The target was acyl carrier protein from Mollicutes.

Target sequence: MDYTDQIIKELKKQGVKGNLTSNTNLKEVGLDSLDLMDMVVKLEDKFNIMVPDEELENIKTIGDLDKLIIKLKG

Starting minibinder: NSNLSPEQRRRMNKRKAEFARLLMIRFIERLASGDNPPTIADLQELIDDVEKARVQLIARGAAPEVIAKVEQTLEVLYAVRARMNQ

Here is the predicted structure of the unmutated complex.
């Protein structure tokens, strides 16, 4: 299962602009790791998951987020 | 104005401060290990990120203890910067 389109939709709702793909680096579109936390809280509610903060340390791309959601959904 | 409940907003603010502290701890662990030490530029980037978070949390009206945690994180990072510049 692939959550990339839903992640992109949520990023666009937060005002992120540009052509977003799985390979998009989050820092390059203006999201530092602490900005990512704000978005993650919203994604947790949407996907009914709990993201350990330690997992966020390693998130660099949209694809990284997709893989993490897949892992946590089981 | 957001779609977040007051409870979600409090959770978000608290987690942001906690995550900033975690990133500081990881930076210090990497610095202490010596096995690919972070640079002064890496430290400055982290400081900039945490300073931005502090401004955001103040603007959101986060609880005083949440803001204090971020400020304590910054105090440690500034001390680390002073040592790295020696």
């Amino acid at each position: 299962m692939d959550y990339t389109d839903q992640i992109i939709k949520e990023l666009k709702k937060q005002g992120v602009k540009g052509n977003l793909t799985s390979n998009t680096n989050l820092k390059e579109v203006g999201l530092d790791s602490l900005d990512l936390m704000d978005m993650v809280v919203k994604l947790e509610d949407k996907f009914n998951i709990m993201v350990p903060d330690e997992e966020l340390e390693n998130i660099k791309t949209i694809g990284d987020l997709d893989k993490l959601i897949i892992k946590l959904k089981g | 104005n957001s779609n977040l409940s007051p409870e979600q907003r409090r959770r978000m603010n608290k987690r942001k401060a906690e995550f900033a502290r975690l990133l500081m701890i990881r930076f210090i662990e990497r610095l202490a290990s010596g096995d690919n030490p972070p640079t002064i530029a890496d430290l400055q980037e982290l400081i900039d990120d945490v300073e931005k978070a502090r401004v955001q949390l103040i603007a959101r009206g986060a609880a005083p203890e949440v803001i204090a945690k971020v400020e304590q994180t910054l105090e440690v990072l500034y001390a680390v910067r002073a040592r790295m510049n020696q």

All structures and binding changes described here were computed, and none was measured.

Round 1 swapped the binder's arginine 15 to lysine, serine 33 to threonine and aspartate 49 to asparagine. Arg15 had touched target Met37, formed salt bridges with Glu44 and Asp53, and hydrogen-bonded to the Val51 backbone. Asp49 had paired with target Lys27 but lay against Asp32, and binder Ser33 had no steady partner. The set was predicted to boost binding and became the running best. Lys15 kept arginine's contacts and added target Val40 and Val41, while Asn49 gave up its salt bridge. Closer packing and less repulsion from target Asp32 may both have helped.

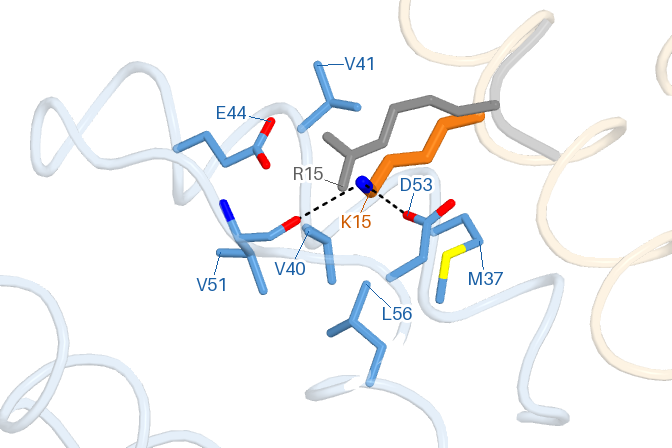
Arginine 15 (gray, old) to lysine (orange, new), with target residues including Val40, Glu44 and Asp53 in blue. In every panel, a dashed line is a polar contact in that particular model; only those that persist from model to model count as bonds in the text.

Round 2 changed arginine 11 to proline, lysine 15 to tyrosine, lysine 16 to methionine and glutamine 56 to proline. The basic residues had bridged to target Asp38, Glu44, Asp45 and Asp53; Gln56 had grazed target Asp35. These swaps were predicted to be very harmful. No reliable complex emerged, plausibly because charge pairs vanished and prolines disrupted both interface helices.

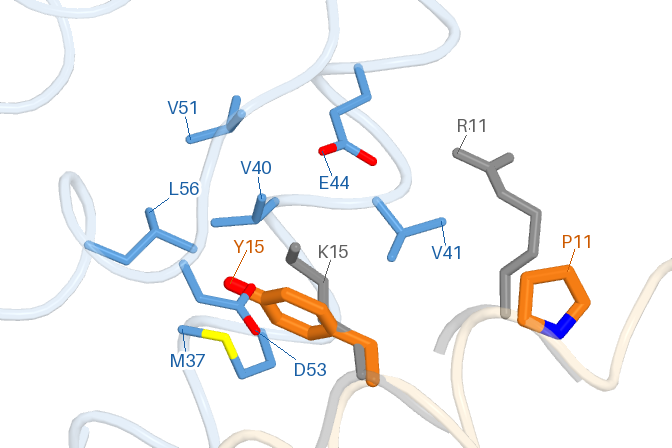
Lysine 15 to tyrosine and arginine 11 to proline, overlaid on the earlier pose near target Glu44 and Asp53.

Round 3 tried leucine 4 to proline, methionine 12 to isoleucine, glutamate 45 to glutamine and arginine 60 to glutamate. Leu4 had brushed target Lys42, Met12 had rested on target Asp38, Val41 and Lys42, and Glu45 and Arg60 had paired with target Lys27 and Asp38, respectively. The combination was predicted to be harmless but no improvement, and was not kept. Both salt bridges disappeared, perhaps offset by a new one from binder Arg9 to target Asp38. Ile12 reached target Met37, and Pro4 leaned on target Lys42.

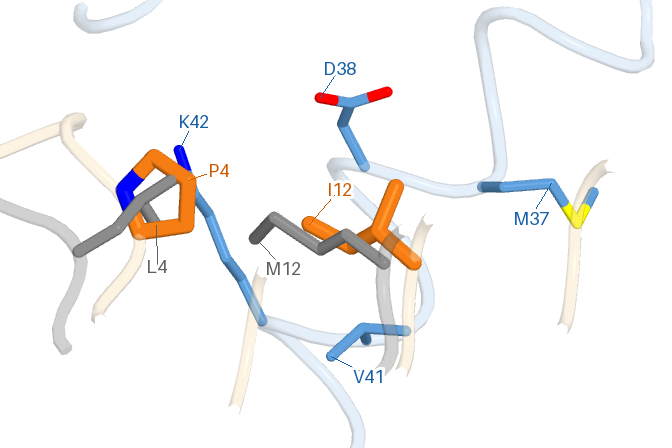
Methionine 12 to isoleucine and leucine 4 to proline, beside target Met37, Asp38, Val41 and Lys42.

In round 4, leucine 23 went to isoleucine, alanine 53 to leucine and glutamine 56 to asparagine. Leu23 had packed against target Leu34, which Ala53 only skimmed, and Gln56 had grazed target Asp35. The swaps were predicted to diminish binding sharply. The binder could not be placed with confidence, possibly because of crowding around target Leu34.

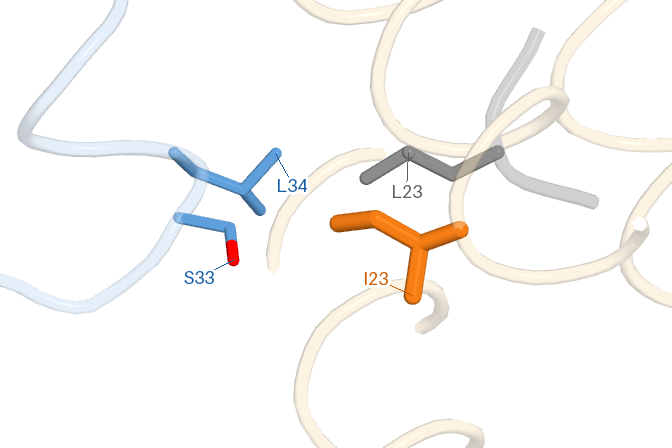
Leucine 23 to isoleucine, beside target Ser33 and Leu34.

Round 5 combined methionine 12 to phenylalanine, leucine 22 to isoleucine, glutamate 45 to alanine and valine 50 to isoleucine. In that order, the old residues had met the target's Val41 patch, Asp53 and Glu57, Lys27, and Leu34. Together the swaps were predicted to be very harmful, and no dependable structure showed why.

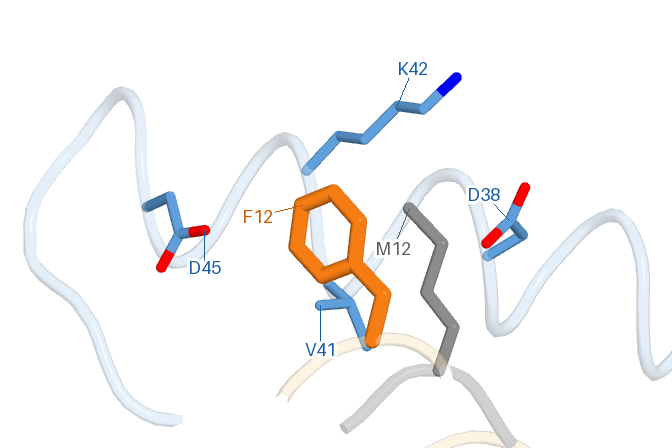
Methionine 12 to phenylalanine, near target Asp38, Val41 and Lys42.

Round 6 swapped asparagine 1 to aspartate, methionine 12 to lysine and arginine 26 to asparagine. Asn1 had no steady contact, Met12 had covered the target's Val41 patch, and Arg26 had bridged to target Glu57. This was predicted to diminish binding greatly. Lys12 still touched target Asp38 and Val41, but Asn26 offered Glu57 only a hydrogen bond, and binder Lys15 lost target Val40, Glu44 and Val51. Weaker charge pairing probably contributed.

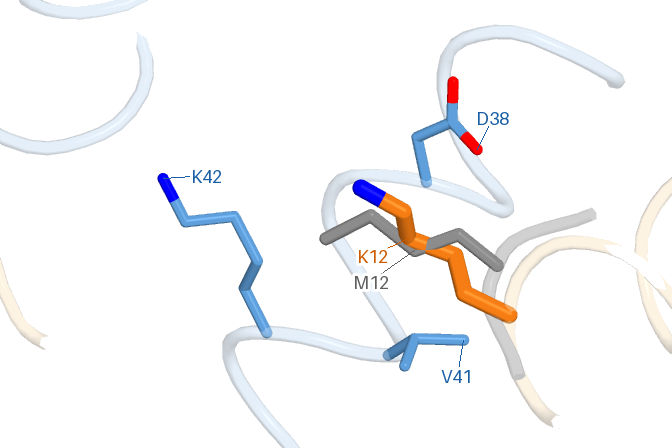
Methionine 12 to lysine, near target Asp38, Val41 and Lys42.

Round 7 took asparagine 1 to proline, leucine 22 to methionine, leucine 23 to tyrosine and glutamate 45 to arginine. Asn1 had been free, the leucines had lain on target Asp53, Glu57 and Leu34, and Glu45 had paired with target Lys27. The changes were predicted to be severely harmful. No trustworthy pose remained; tyrosine's bulk or arginine's repulsion of target Lys27 might have been responsible.

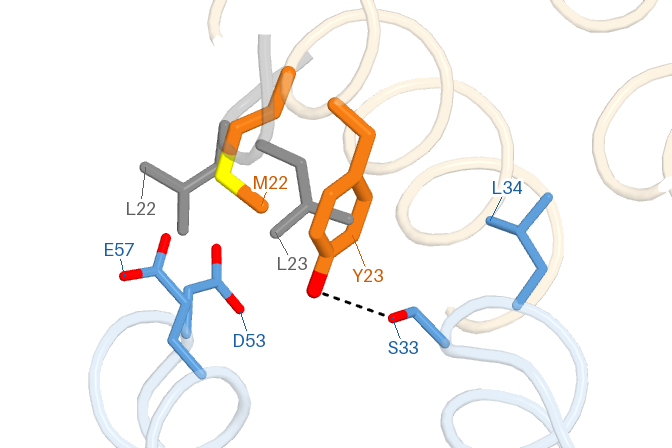
Leucine 23 to tyrosine and leucine 22 to methionine, with target Ser33, Leu34, Asp53 and Glu57.

Round 8 made one swap, glutamate 18 to leucine, where the old side chain had sat near the like-charged target Asp53. It was predicted to diminish binding. Leu18 settled on Asp53, but binder Phe19 and Leu22 lost that residue, and Lys15 lost its bond to target Val51. Disturbing these neighbours apparently cost more than removing the repulsion gained.

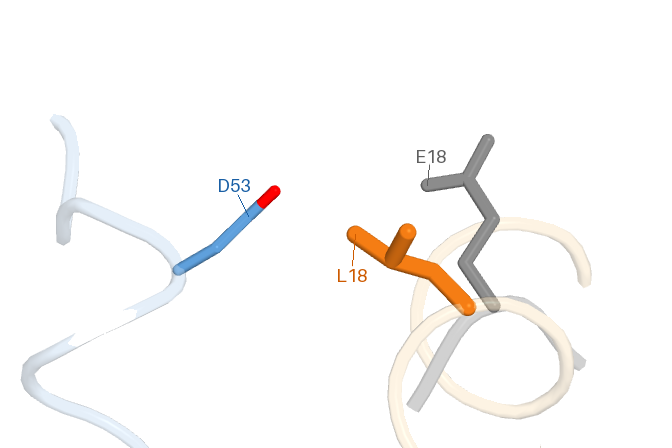
Glutamate 18 to leucine, beside target Asp53.

Round 9 changed arginine 11 to glutamine, phenylalanine 19 to alanine and arginine 26 to asparagine. The arginines had bridged to target Glu44, Asp45 and Glu57, while Phe19 had nestled among target Ser33, Leu34, Met37, Asp53, Leu56 and Glu57. The trio was predicted to be very harmful. No convincing complex formed, probably because the central ring and its flanking charges went together.

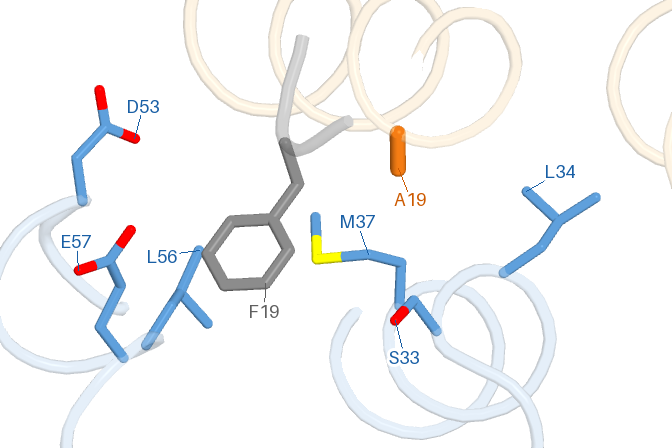
Phenylalanine 19 to alanine, among target Leu34, Met37 and Leu56.

Round 10 swapped serine 2 to asparagine, arginine 21 to glutamine, aspartate 42 to glutamate and alanine 68 to glutamate. None of these binder residues had steadily touched the target. The set was predicted to be helpful and became the running best. The replacements made no steady contacts either, so the interface did not explain the gain.

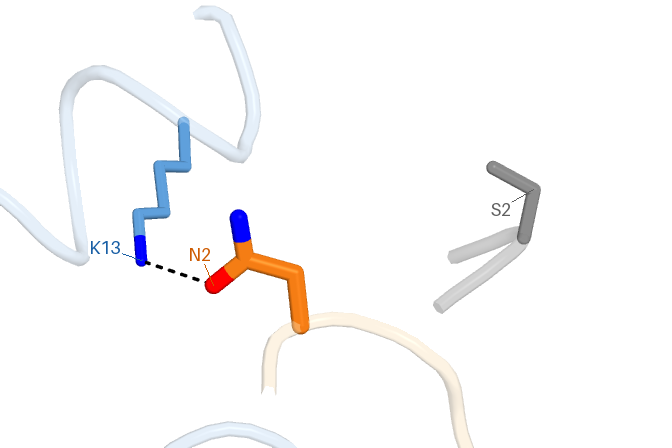
Serine 2 to asparagine near target Lys13, with the old binder overlaid on the new pose.

Round 11 tested leucine 4 to proline alone, in the binder loop that had brushed target Lys42. Predicted to boost binding, the swap joined the running best. Pro4 had no lasting contact, but binder Asn2 now hydrogen-bonded to the target's Lys13 backbone and, through its own backbone, to Lys42. Proline may have stiffened the loop in a useful shape.

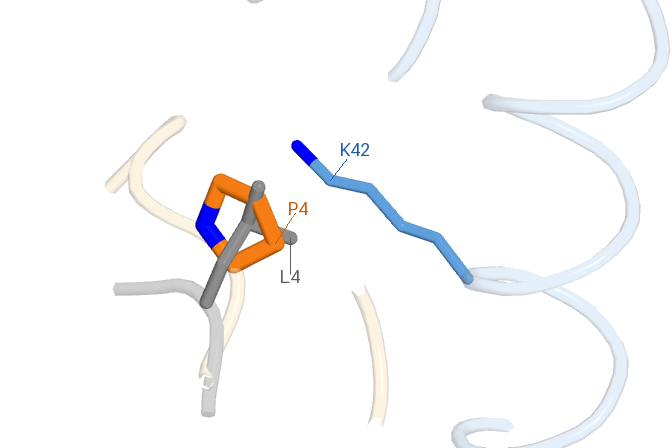
Leucine 4 to proline, near target Lys42.

Round 12 tried alanine 20 to leucine, arginine 26 to glutamine and arginine 60 to alanine. Ala20 had sat against target Leu34, and the arginines had paired with target Glu57 and Asp38. The swaps were predicted to diminish binding steeply. Gln26 managed only a hydrogen bond to Glu57, Leu20 and Ala60 lacked steady partners, and binder Phe19 slipped off target Leu34 and Asp53. Lost salt bridges and extra bulk were both plausible causes.

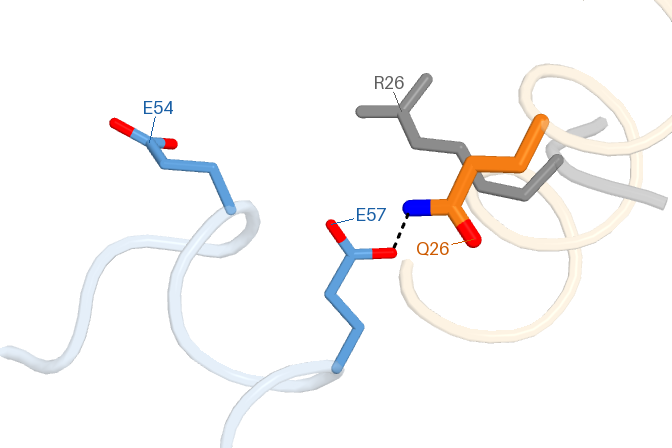
Arginine 26 to glutamine, near target Glu54 and Glu57.

In round 13, alanine 20 went to glycine, leucine 22 to glutamate, glutamate 45 to serine and arginine 60 to tyrosine. Their respective target partners had been Leu34, Asp53 and Glu57, Lys27, and Asp38. The group was predicted to be highly harmful. The binder's placement became uncertain; glycine may have loosened the helix while Glu22 repelled the target's acids.

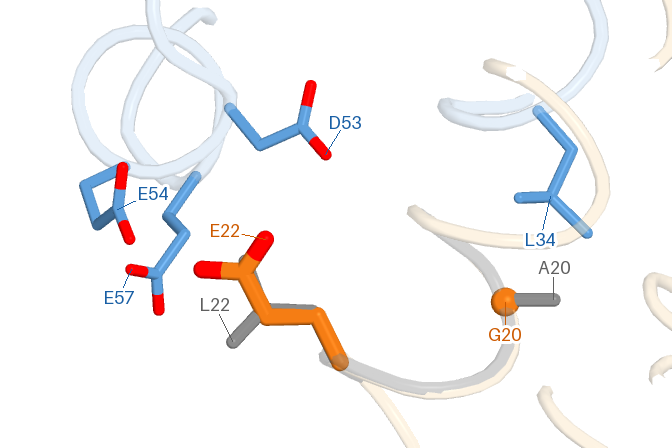
Leucine 22 to glutamate and alanine 20 to glycine, overlaid on the earlier pose near target Leu34, Asp53 and Glu57.

Round 14 swapped phenylalanine 19 to methionine, leucine 23 to phenylalanine, asparagine 49 to aspartate and arginine 60 to lysine. Phe19 had spanned the target surface from Leu34 to Leu56, Leu23 had skimmed its edge, Asn49 had touched target Asp32, and Arg60 had bridged to target Asp38. This was predicted to be harmful. Met19 held only target Met37, Asp53 and Leu56, leaving Ser33, Leu34 and Glu57 to binder Phe23. Asp49 regained target Lys27 but faced Asp32 again, and Lys60 made no bridge. The new ring seemingly could not repay the losses.

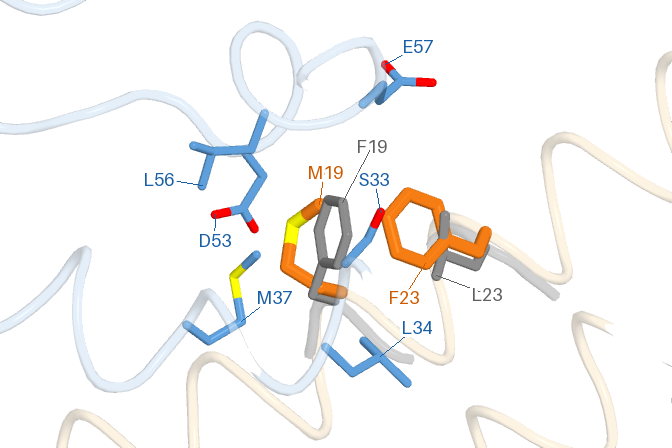
Phenylalanine 19 to methionine and leucine 23 to phenylalanine, with target Leu34, Met37, Leu56 and Glu57.

Round 15 changed only arginine 26 to alanine; the arginine had lain along target Glu57 in a salt bridge. The swap was predicted to diminish binding greatly. Ala26 made no steady contact, and binder Lys15 and Phe19 lost target Val51 and Asp53, respectively, suggesting that the bridge had helped seat the whole helix.

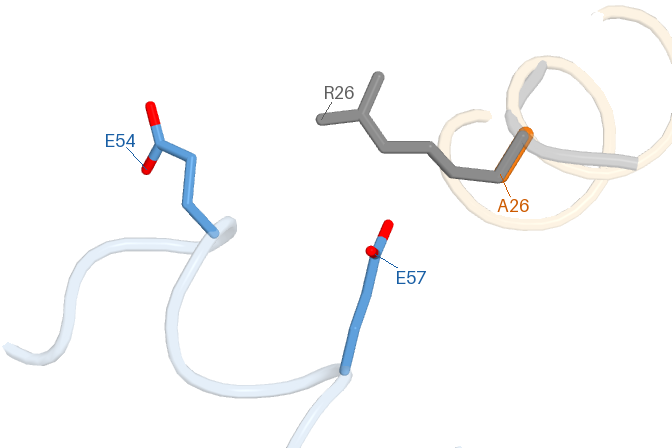
Arginine 26 to alanine, near target Glu54 and Glu57.

Round 16 combined asparagine 2 to proline, lysine 15 to arginine, lysine 16 to asparagine and phenylalanine 19 to leucine. Asn2 had bonded to target Lys13 and Lys42, the lysines to target Glu44, Asp53 and Asp38, and Phe19 had filled the central patch. The set was predicted to be very harmful. The binder shifted pose, with Leu19 moving toward target Asp38 and Val41, and Pro2 and Asn16 making only glancing contact. Arg15 kept the salt bridges, so the other swaps were likelier causes.

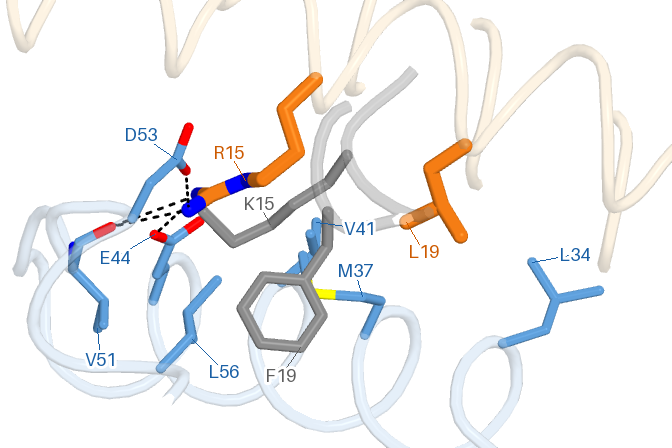
Lysine 15 to arginine and phenylalanine 19 to leucine, with target Met37, Val41, Glu44 and Asp53.

Round 17 swapped lysine 15 to glycine. The lysine had lain across target Met37, Val40 and Val41 and bonded to Glu44, Asp53 and Val51. Its removal was predicted to diminish binding sharply. Gly15 merely grazed target Met37, so lost packing and charge pairing, perhaps with a floppier helix, were the likely reasons.

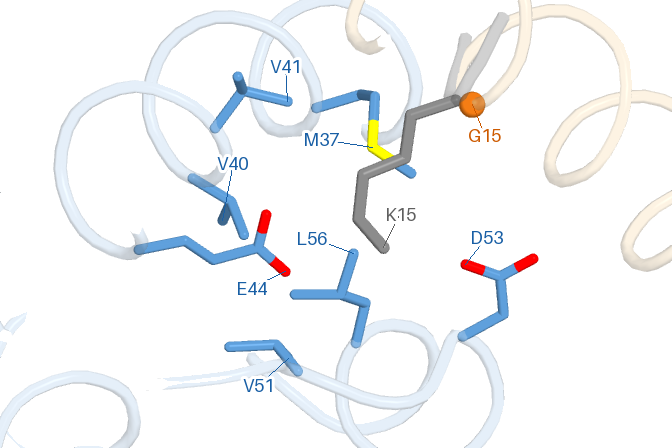
Lysine 15 to glycine, among target Met37, Glu44, Val51 and Asp53.

The overall best came from round 11, carried the swaps of rounds 1, 10 and 11, and was predicted to bind far better than the start.

Final sequence: NNNPSPEQRRRMNKKKAEFAQLLMIRFIERLATGDNPPTIAELQELIDNVEKARVQLIARGAAPEVIEKVEQTLEVLYAVRARMNQ

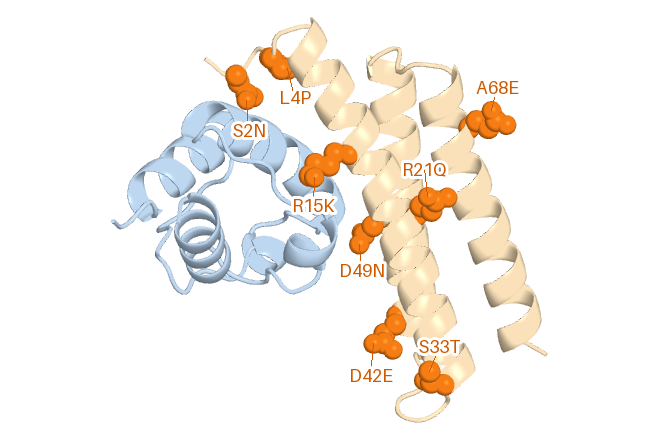
The final complex, with the target pale blue, the binder pale orange and the changed side chains as orange spheres.

The predictions favored a binder helix that met this target's acids with long, positive side chains: Arg11 for Glu44 and Asp45, Lys15 for Glu44 and Asp53, Lys16 for Asp38, and Arg26 for Glu57. Single swaps supported Lys15 and Arg26 most directly, along with proline at loop position 4 and glutamate over leucine at 18. Grouped swaps suggested, less firmly, keeping an aromatic ring at binder position 19, alanine at 20, leucines at 22 and 23, and a neutral residue at 49 beside target Asp32. The predictions disfavored sets that stripped the first helix's salt bridges, added bulk around target Leu34, or put proline or glycine into the interface helices.